# Tuning a minibinder against a flavodoxin family protein

The target is a flavodoxin family protein from Negativicutes, or possibly one domain of it: MRILILNGSARAHGNTSTLTAAFKRGAEEAGNDVVELPVGRMAIRGCLGCEYCHGRGHGECIIRDDEKEVKEEMKKADMLVLASPIYFFSPSAQLEAAIQRMHAKGIPDNIRESAMILTSGSPGVYDAAKAQYKAIFDYLGTRDRGIFTACGSESRFERKQKELEDFGRSLVS

The starting design is a 63-residue minibinder: QSEFERRLRAIMSRYSAVKDSLDKQDRIIEKAENDFDPDIKLLPDSALEKIVMVLIPEEVARQ

The site is mostly loops. It offers the hydrophobic side chains of target L48, I62 and I63, a stretch from G49 and C50 to the helical Y52, and the positive charges of R45, R56 and R64. The binder meets it mainly with the loop after helix 2, the short helix 3 and one face of helix 4.

All structures and binding effects here are computed, not measured. Each variant is made from the best design so far, called the working design, and compared with it. Mutations always refer to the binder.

## 1. A47M

Binder A47, in helix 4, only grazes target C50. Carrying A47M, the modelled complex appears about as stable as the starting one, so the mutation is set aside. Methionine packs against target C50, but binder L43 loses touch with target I62, and the two effects may cancel.

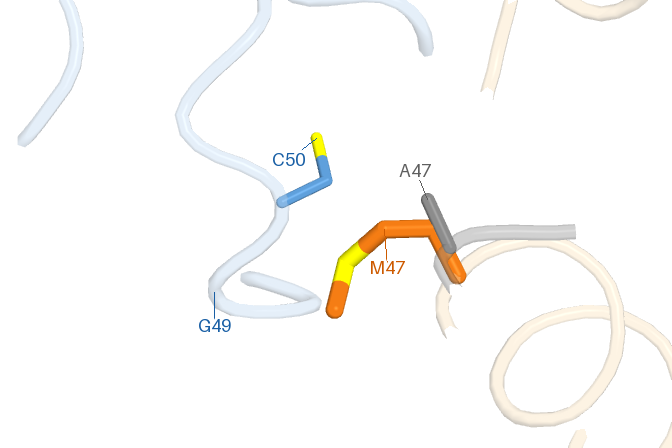
A47M beside target G49 and C50, with the old side chain gray, the new one orange and target residues blue. These views use one predicted model apiece and draw its polar contacts as dashes; the text counts only contacts that most of the models share.

## 2. N34Q/D35S/F36I/I40S

In the binder's loop, D35 makes a salt bridge to target R45 and a backbone hydrogen bond to R64, while F36 rests on target I62 and I63. The flanking N34 and I40 brush target R64 and I62, respectively.

This variant's predicted affinity sinks far below the working design's. No reliable pose emerges. Losing both a charge and an aromatic ring is a plausible cause, though no mutation is isolated.

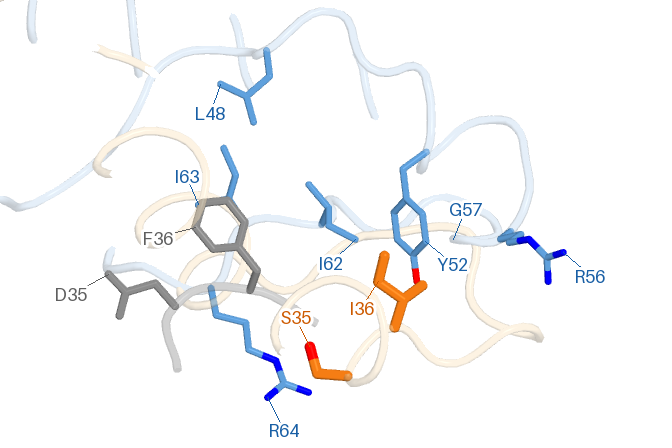
F36I and D35S laid onto the earlier pose, near target I62, I63 and R64.

## 3. K41R/V54A

Binder K41, in helix 3, has no lasting contact with the target, and V54, in helix 4, leans on target L48. With K41R/V54A, the binder's predicted hold tightens, and this becomes the working design.

Alanine still reaches target L48, and binder A47 now meets target C50, although binder L43 leaves target I62. The new arginine finds no steady partner. A smaller residue at 54 may let helix 4 settle closer, but either mutation could contribute.

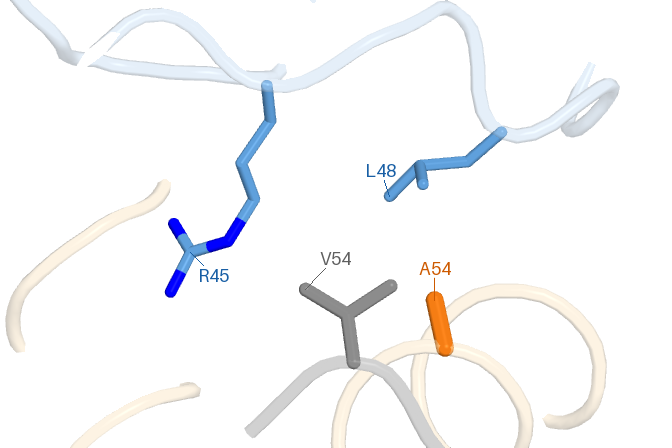
V54A beside target R45 and L48.

## 4. D35S/L42I/K50N/A54Y

Binder D35 pairs with target R45, L42 lies against target R56, K50 hydrogen-bonds to the backbone of target G49, and A54 touches target L48. Set against the working design, the variant's computed binding is far inferior. It has no convincing placement, perhaps because serine gives up the salt bridge or tyrosine is too bulky at 54.

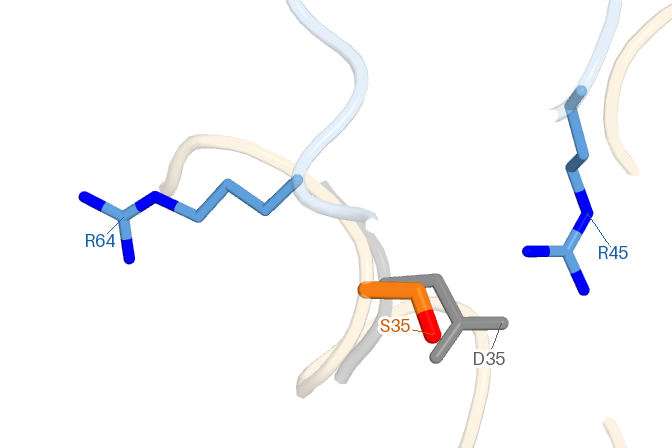
D35S beside target R45 and R64.

## 5. L43V

Binder L43, in the loop after helix 3, now sits against target Y52. Carrying L43V, the complex is predicted to be far less stable than the working design's. Its geometry is too uncertain for contacts to explain why, though the shorter valine may fit poorly among these particular neighbors.

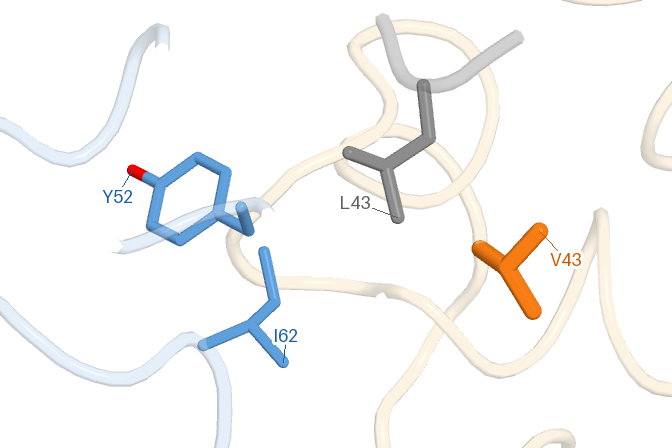
L43V laid onto the earlier pose, near target Y52 and I62.

## 6. D35E/D37N/L43Q/I51H

Binder D35 and D37 form salt bridges with target R45 and R64, respectively, and both bond to the target's backbone. Binder L43 contacts target Y52, while I51 skims target L48 and I62.

The variant's expected affinity falls far below the working design's, with no dependable pose. Removing a charge and making two hydrophobic positions more polar could each hurt, and the effects cannot be separated here.

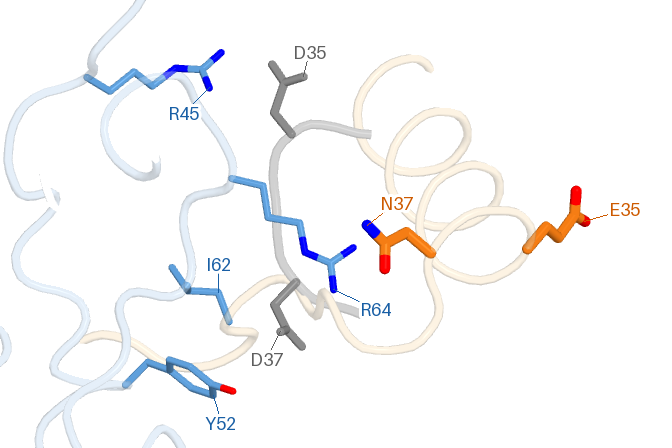
D35E and D37N laid onto the earlier pose, near target R45, I62 and R64.

## 7. L22P/L43V/A47M/K50V

Binder L22, in helix 2, has no steady target partner. L43 touches target Y52, A47 touches target C50, and K50 bonds to the backbone of target G49. With these mutations, the modelled hold tightens, and all four enter the working design.

Binder V50 now packs against target C50, and binder M47 joins V43 on target Y52, while the proline stays out of contact. Binder D39 gains a salt bridge to target R56 as L42 slips away from it, and binder I51 settles onto target I62. Since L43V was harmful alone and A47M was neutral earlier, their value seems to depend on context: methionine may cover surface that the shorter valine leaves open.

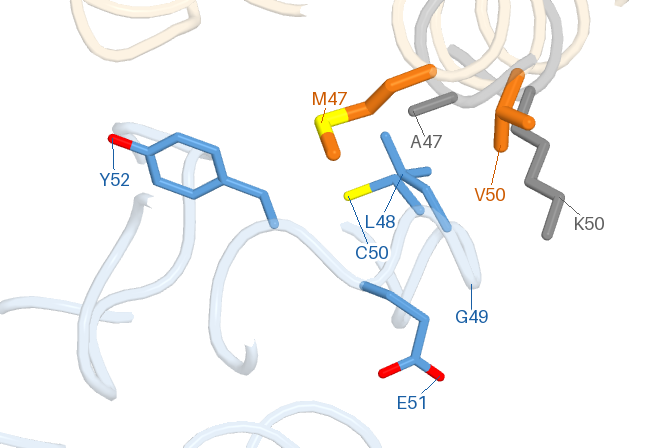
K50V and A47M beside target G49, C50 and Y52.

## 8. L42I

Binder L42, in helix 3, now has only a glancing contact with target R56. Compared with the working design, L42I is about indistinguishable in predicted binding and is not kept. Isoleucine restores packing against that arginine, which suggests this contact counts for little.

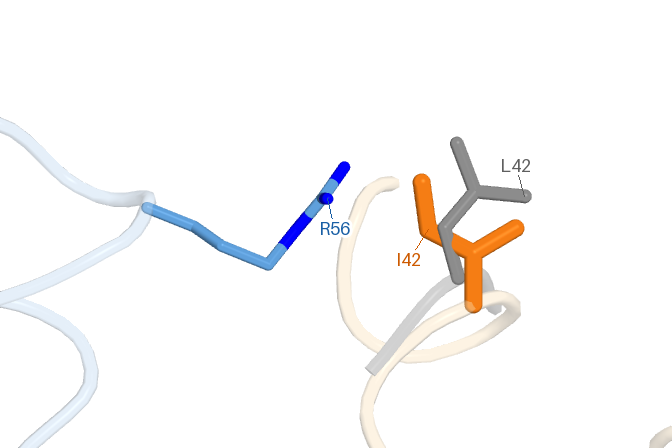
L42I beside target R56.

## 9. M47W

Binder M47 lies against target Y52. Carrying M47W, the modelled complex appears far less stable than the working design's.

Tryptophan sits on target G49 and C50 instead. Binder V43 also loses target Y52, F36 loses target L48, and D39 loses its salt bridge to target R56. The large, rigid ring probably shifts the binder, where flexible methionine could adapt.

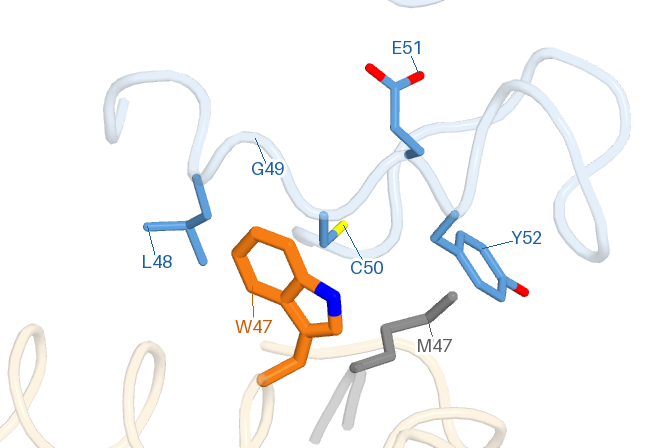
M47W beside target G49, C50 and Y52.

## 10. L55F

Binder L55, in helix 4, just reaches target R45. The L55F variant's predicted affinity stays about level with the working design's, so leucine remains. Phenylalanine packs against target R45, but binder D35 loses both its packing and its salt bridge there. One interaction apparently replaces another.

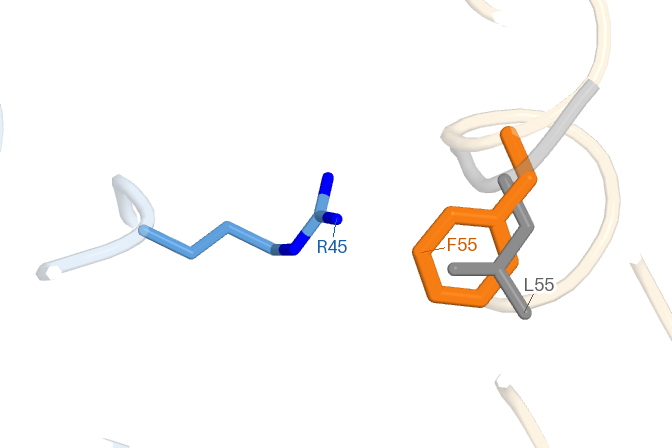
L55F beside target R45.

## 11. F36L

Binder F36 spans target L48, I62 and I63. With F36L, the predicted hold loosens sharply.

Leucine keeps both isoleucines but misses target L48. Binder I51 trades target I62 for C50, and D35 no longer packs against target R45, though binder L42 regains target R56. Hydrophobicity alone seems insufficient: this patch likely needs the breadth of the ring.

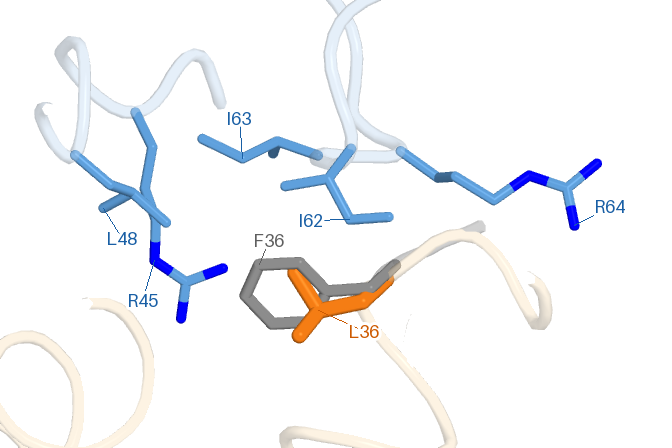
F36L beside target L48, I62 and I63.

## 12. A54V

Binder A54 touches target L48, and this mutation restores the starting valine. Set against the working design, its computed binding is far inferior.

Valine still meets target L48, but binder I51 no longer does. Binder V50 also parts from target C50, and D39 from target R56. The extra bulk probably props helix 4 away from the surface, which supports V54A as the useful change in variant 3.

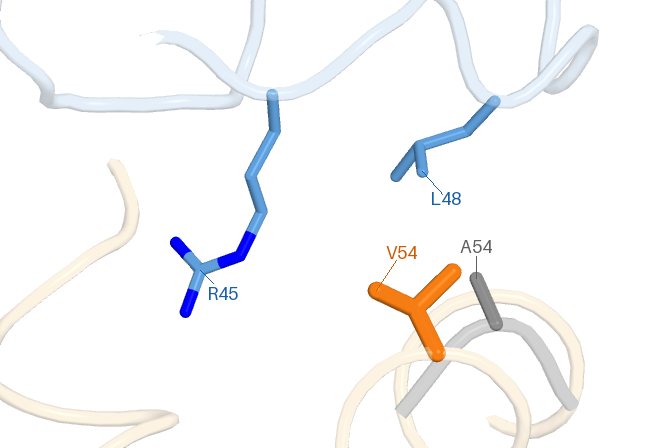
A54V beside target R45 and L48.

## 13. A54G/L55R

Binder A54 rests on target L48, and L55 lightly touches target R45. Carrying A54G/L55R, the complex is predicted to be much less stable than the working design's, and its arrangement is unclear. Glycine removes the contacting methyl group and tends to weaken helices, while arginine brings positive charge near target R45. Either could be responsible.

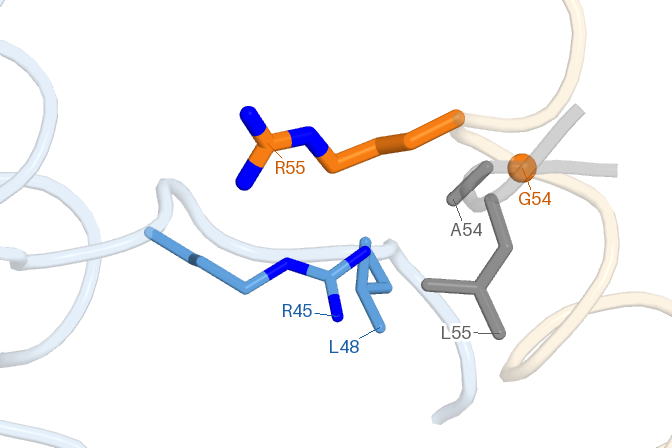
L55R and A54G beside target R45 and L48.

## 14. D35T/D39L/I51L/E58A

Binder D35 and E58 both pair with target R45, D39 engages target Y52 and R56, and I51 contacts target L48 and I62. The variant's predicted affinity drops far below the working design's. There is no trustworthy pose to inspect, but stripping three acids from a face that meets arginines is a likely cause.

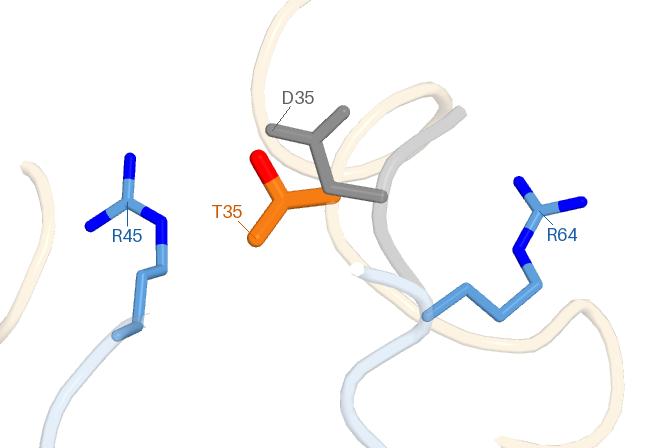
D35T beside target R45 and R64.

## 15. P38Y/I51M

Binder P38 starts helix 3 and lies against target R64, while I51 sits on target L48 and I62. With P38Y/I51M, the computed hold loosens greatly, leaving no well-defined pose. Proline may help shape the neighboring loop, and branched isoleucine may fit better than methionine, but this pair cannot tell us which matters.

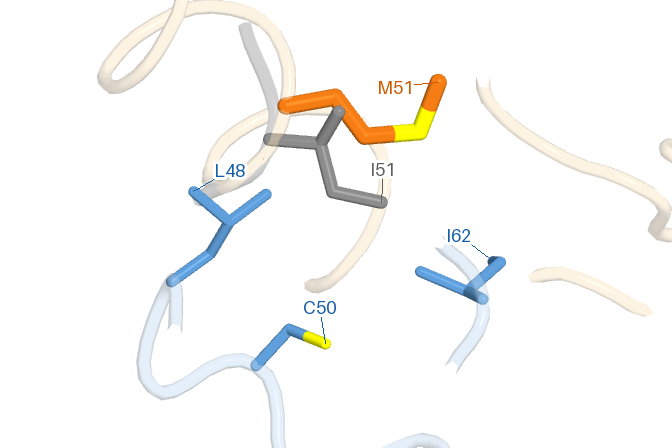
I51M laid onto the earlier pose, near target L48, C50 and I62.

## 16. V43F/I51T/L55W/E58K

Binder V43 contacts target Y52, and I51 contacts target L48 and I62. Binder L55 grazes target R45, with which E58 forms a salt bridge. Compared with the working design, predicted binding is far inferior, and the binder cannot be placed reliably. Lysine may repel target R45, and two large rings and a polar threonine could disturb the packing.

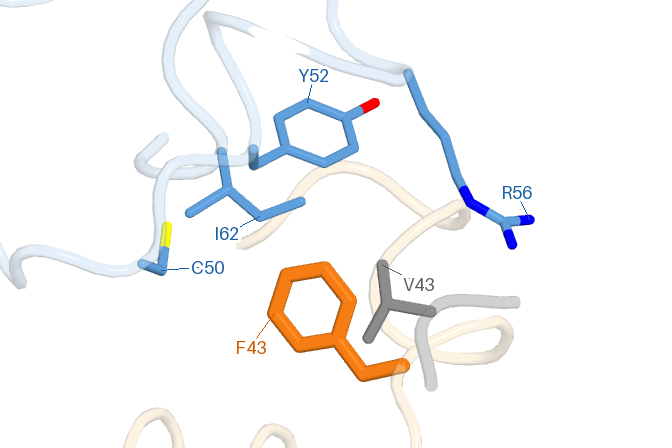
V43F beside target Y52, R56 and I62.

## 17. M47A/A54V

Binder M47, on target Y52, and A54, on target L48, both return to their starting residues. Carrying M47A/A54V, the modelled complex appears far less stable than the working design's. A54V was already damaging alone, but here the pose also becomes uncertain, hinting that methionine helps seat the binder.

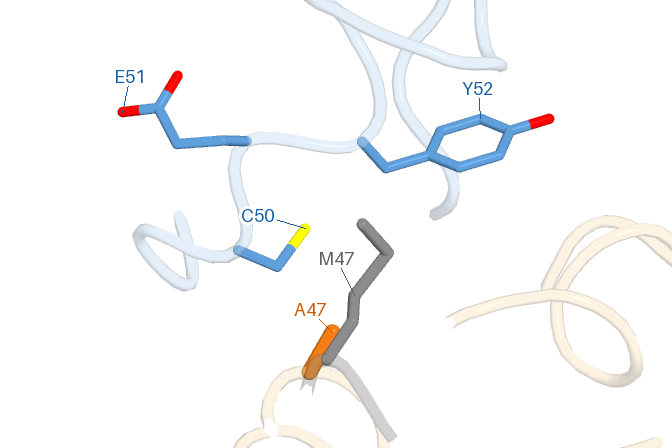
M47A beside target C50, E51 and Y52.

## 18. F36M/D37N/D39E/V43L

Binder F36 covers target L48, I62 and I63, and D37 bonds to the backbone of target I62. Binder D39 and V43 share target Y52, with D39 also bridging to target R56.

The variant's expected affinity sinks far below the working design's, without a credible pose. Each swap is fairly conservative, so this stretch may depend on exact shape. Losing the ring at 36 is one suspect, given F36L.

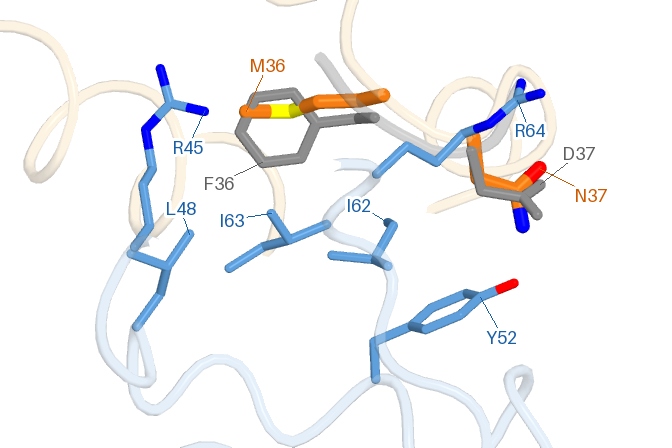
F36M and D37N laid onto the earlier pose, near target L48, I62 and I63.

## 19. D35E

Binder D35 packs against target R45, forms a salt bridge with it, and shares a backbone hydrogen bond with target R64. With D35E, the predicted hold tightens, and the mutation joins the working design.

Glutamate keeps the salt bridge and the backbone bond but gives up the packing, so the contacts alone don't explain the gain. Its extra length may let the charges meet with less strain. The loss in variant 6, which also contained D35E, probably came from the accompanying mutations or the different background.

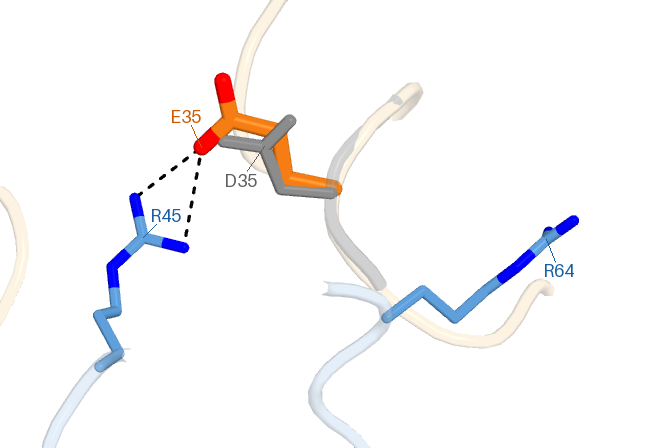
D35E beside target R45 and R64.

## The final design

The best design overall is variant 19: QSEFERRLRAIMSRYSAVKDSPDKQDRIIEKAENEFDPDIRLVPDSMLEVIVMALIPEEVARQ

It carries L22P/D35E/K41R/L43V/A47M/K50V/V54A. Its predicted binding is far better than the starting design's, and its interface is modelled with confidence.

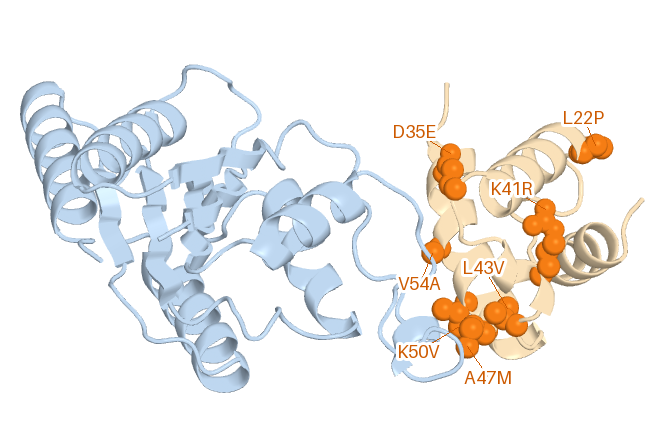
The whole final complex, with the target pale blue, the binder pale orange and side chains that differ from the start as orange spheres.

## What this target wants

The predictions favor a binder loop whose backbone, at positions 35 and 37, hydrogen-bonds to target R64 and I62, with phenylalanine at 36 spanning target L48, I62 and I63. Around it they favor acids: binder E35 and E58 facing target R45, and D39 meeting target Y52 and R56. Glutamate does better than aspartate at 35. The case for binder D37, P38, D39, I51 and E58 is less direct, since they changed only in groups.

Further along, the predictions favor modest hydrophobic side chains that fit together: binder V43 and M47 on target Y52, M47 and V50 on target C50, I51 on target L48 and I62, and a small alanine at 54 against target L48. Valine at 43 is favored only in combination.

They disfavor tryptophan at 47, leucine at 36 and even the bulk of valine at 54. Removing acids or adding positive charge near target R45 also looks risky, while extra packing at 42 or 55 brings no predicted gain.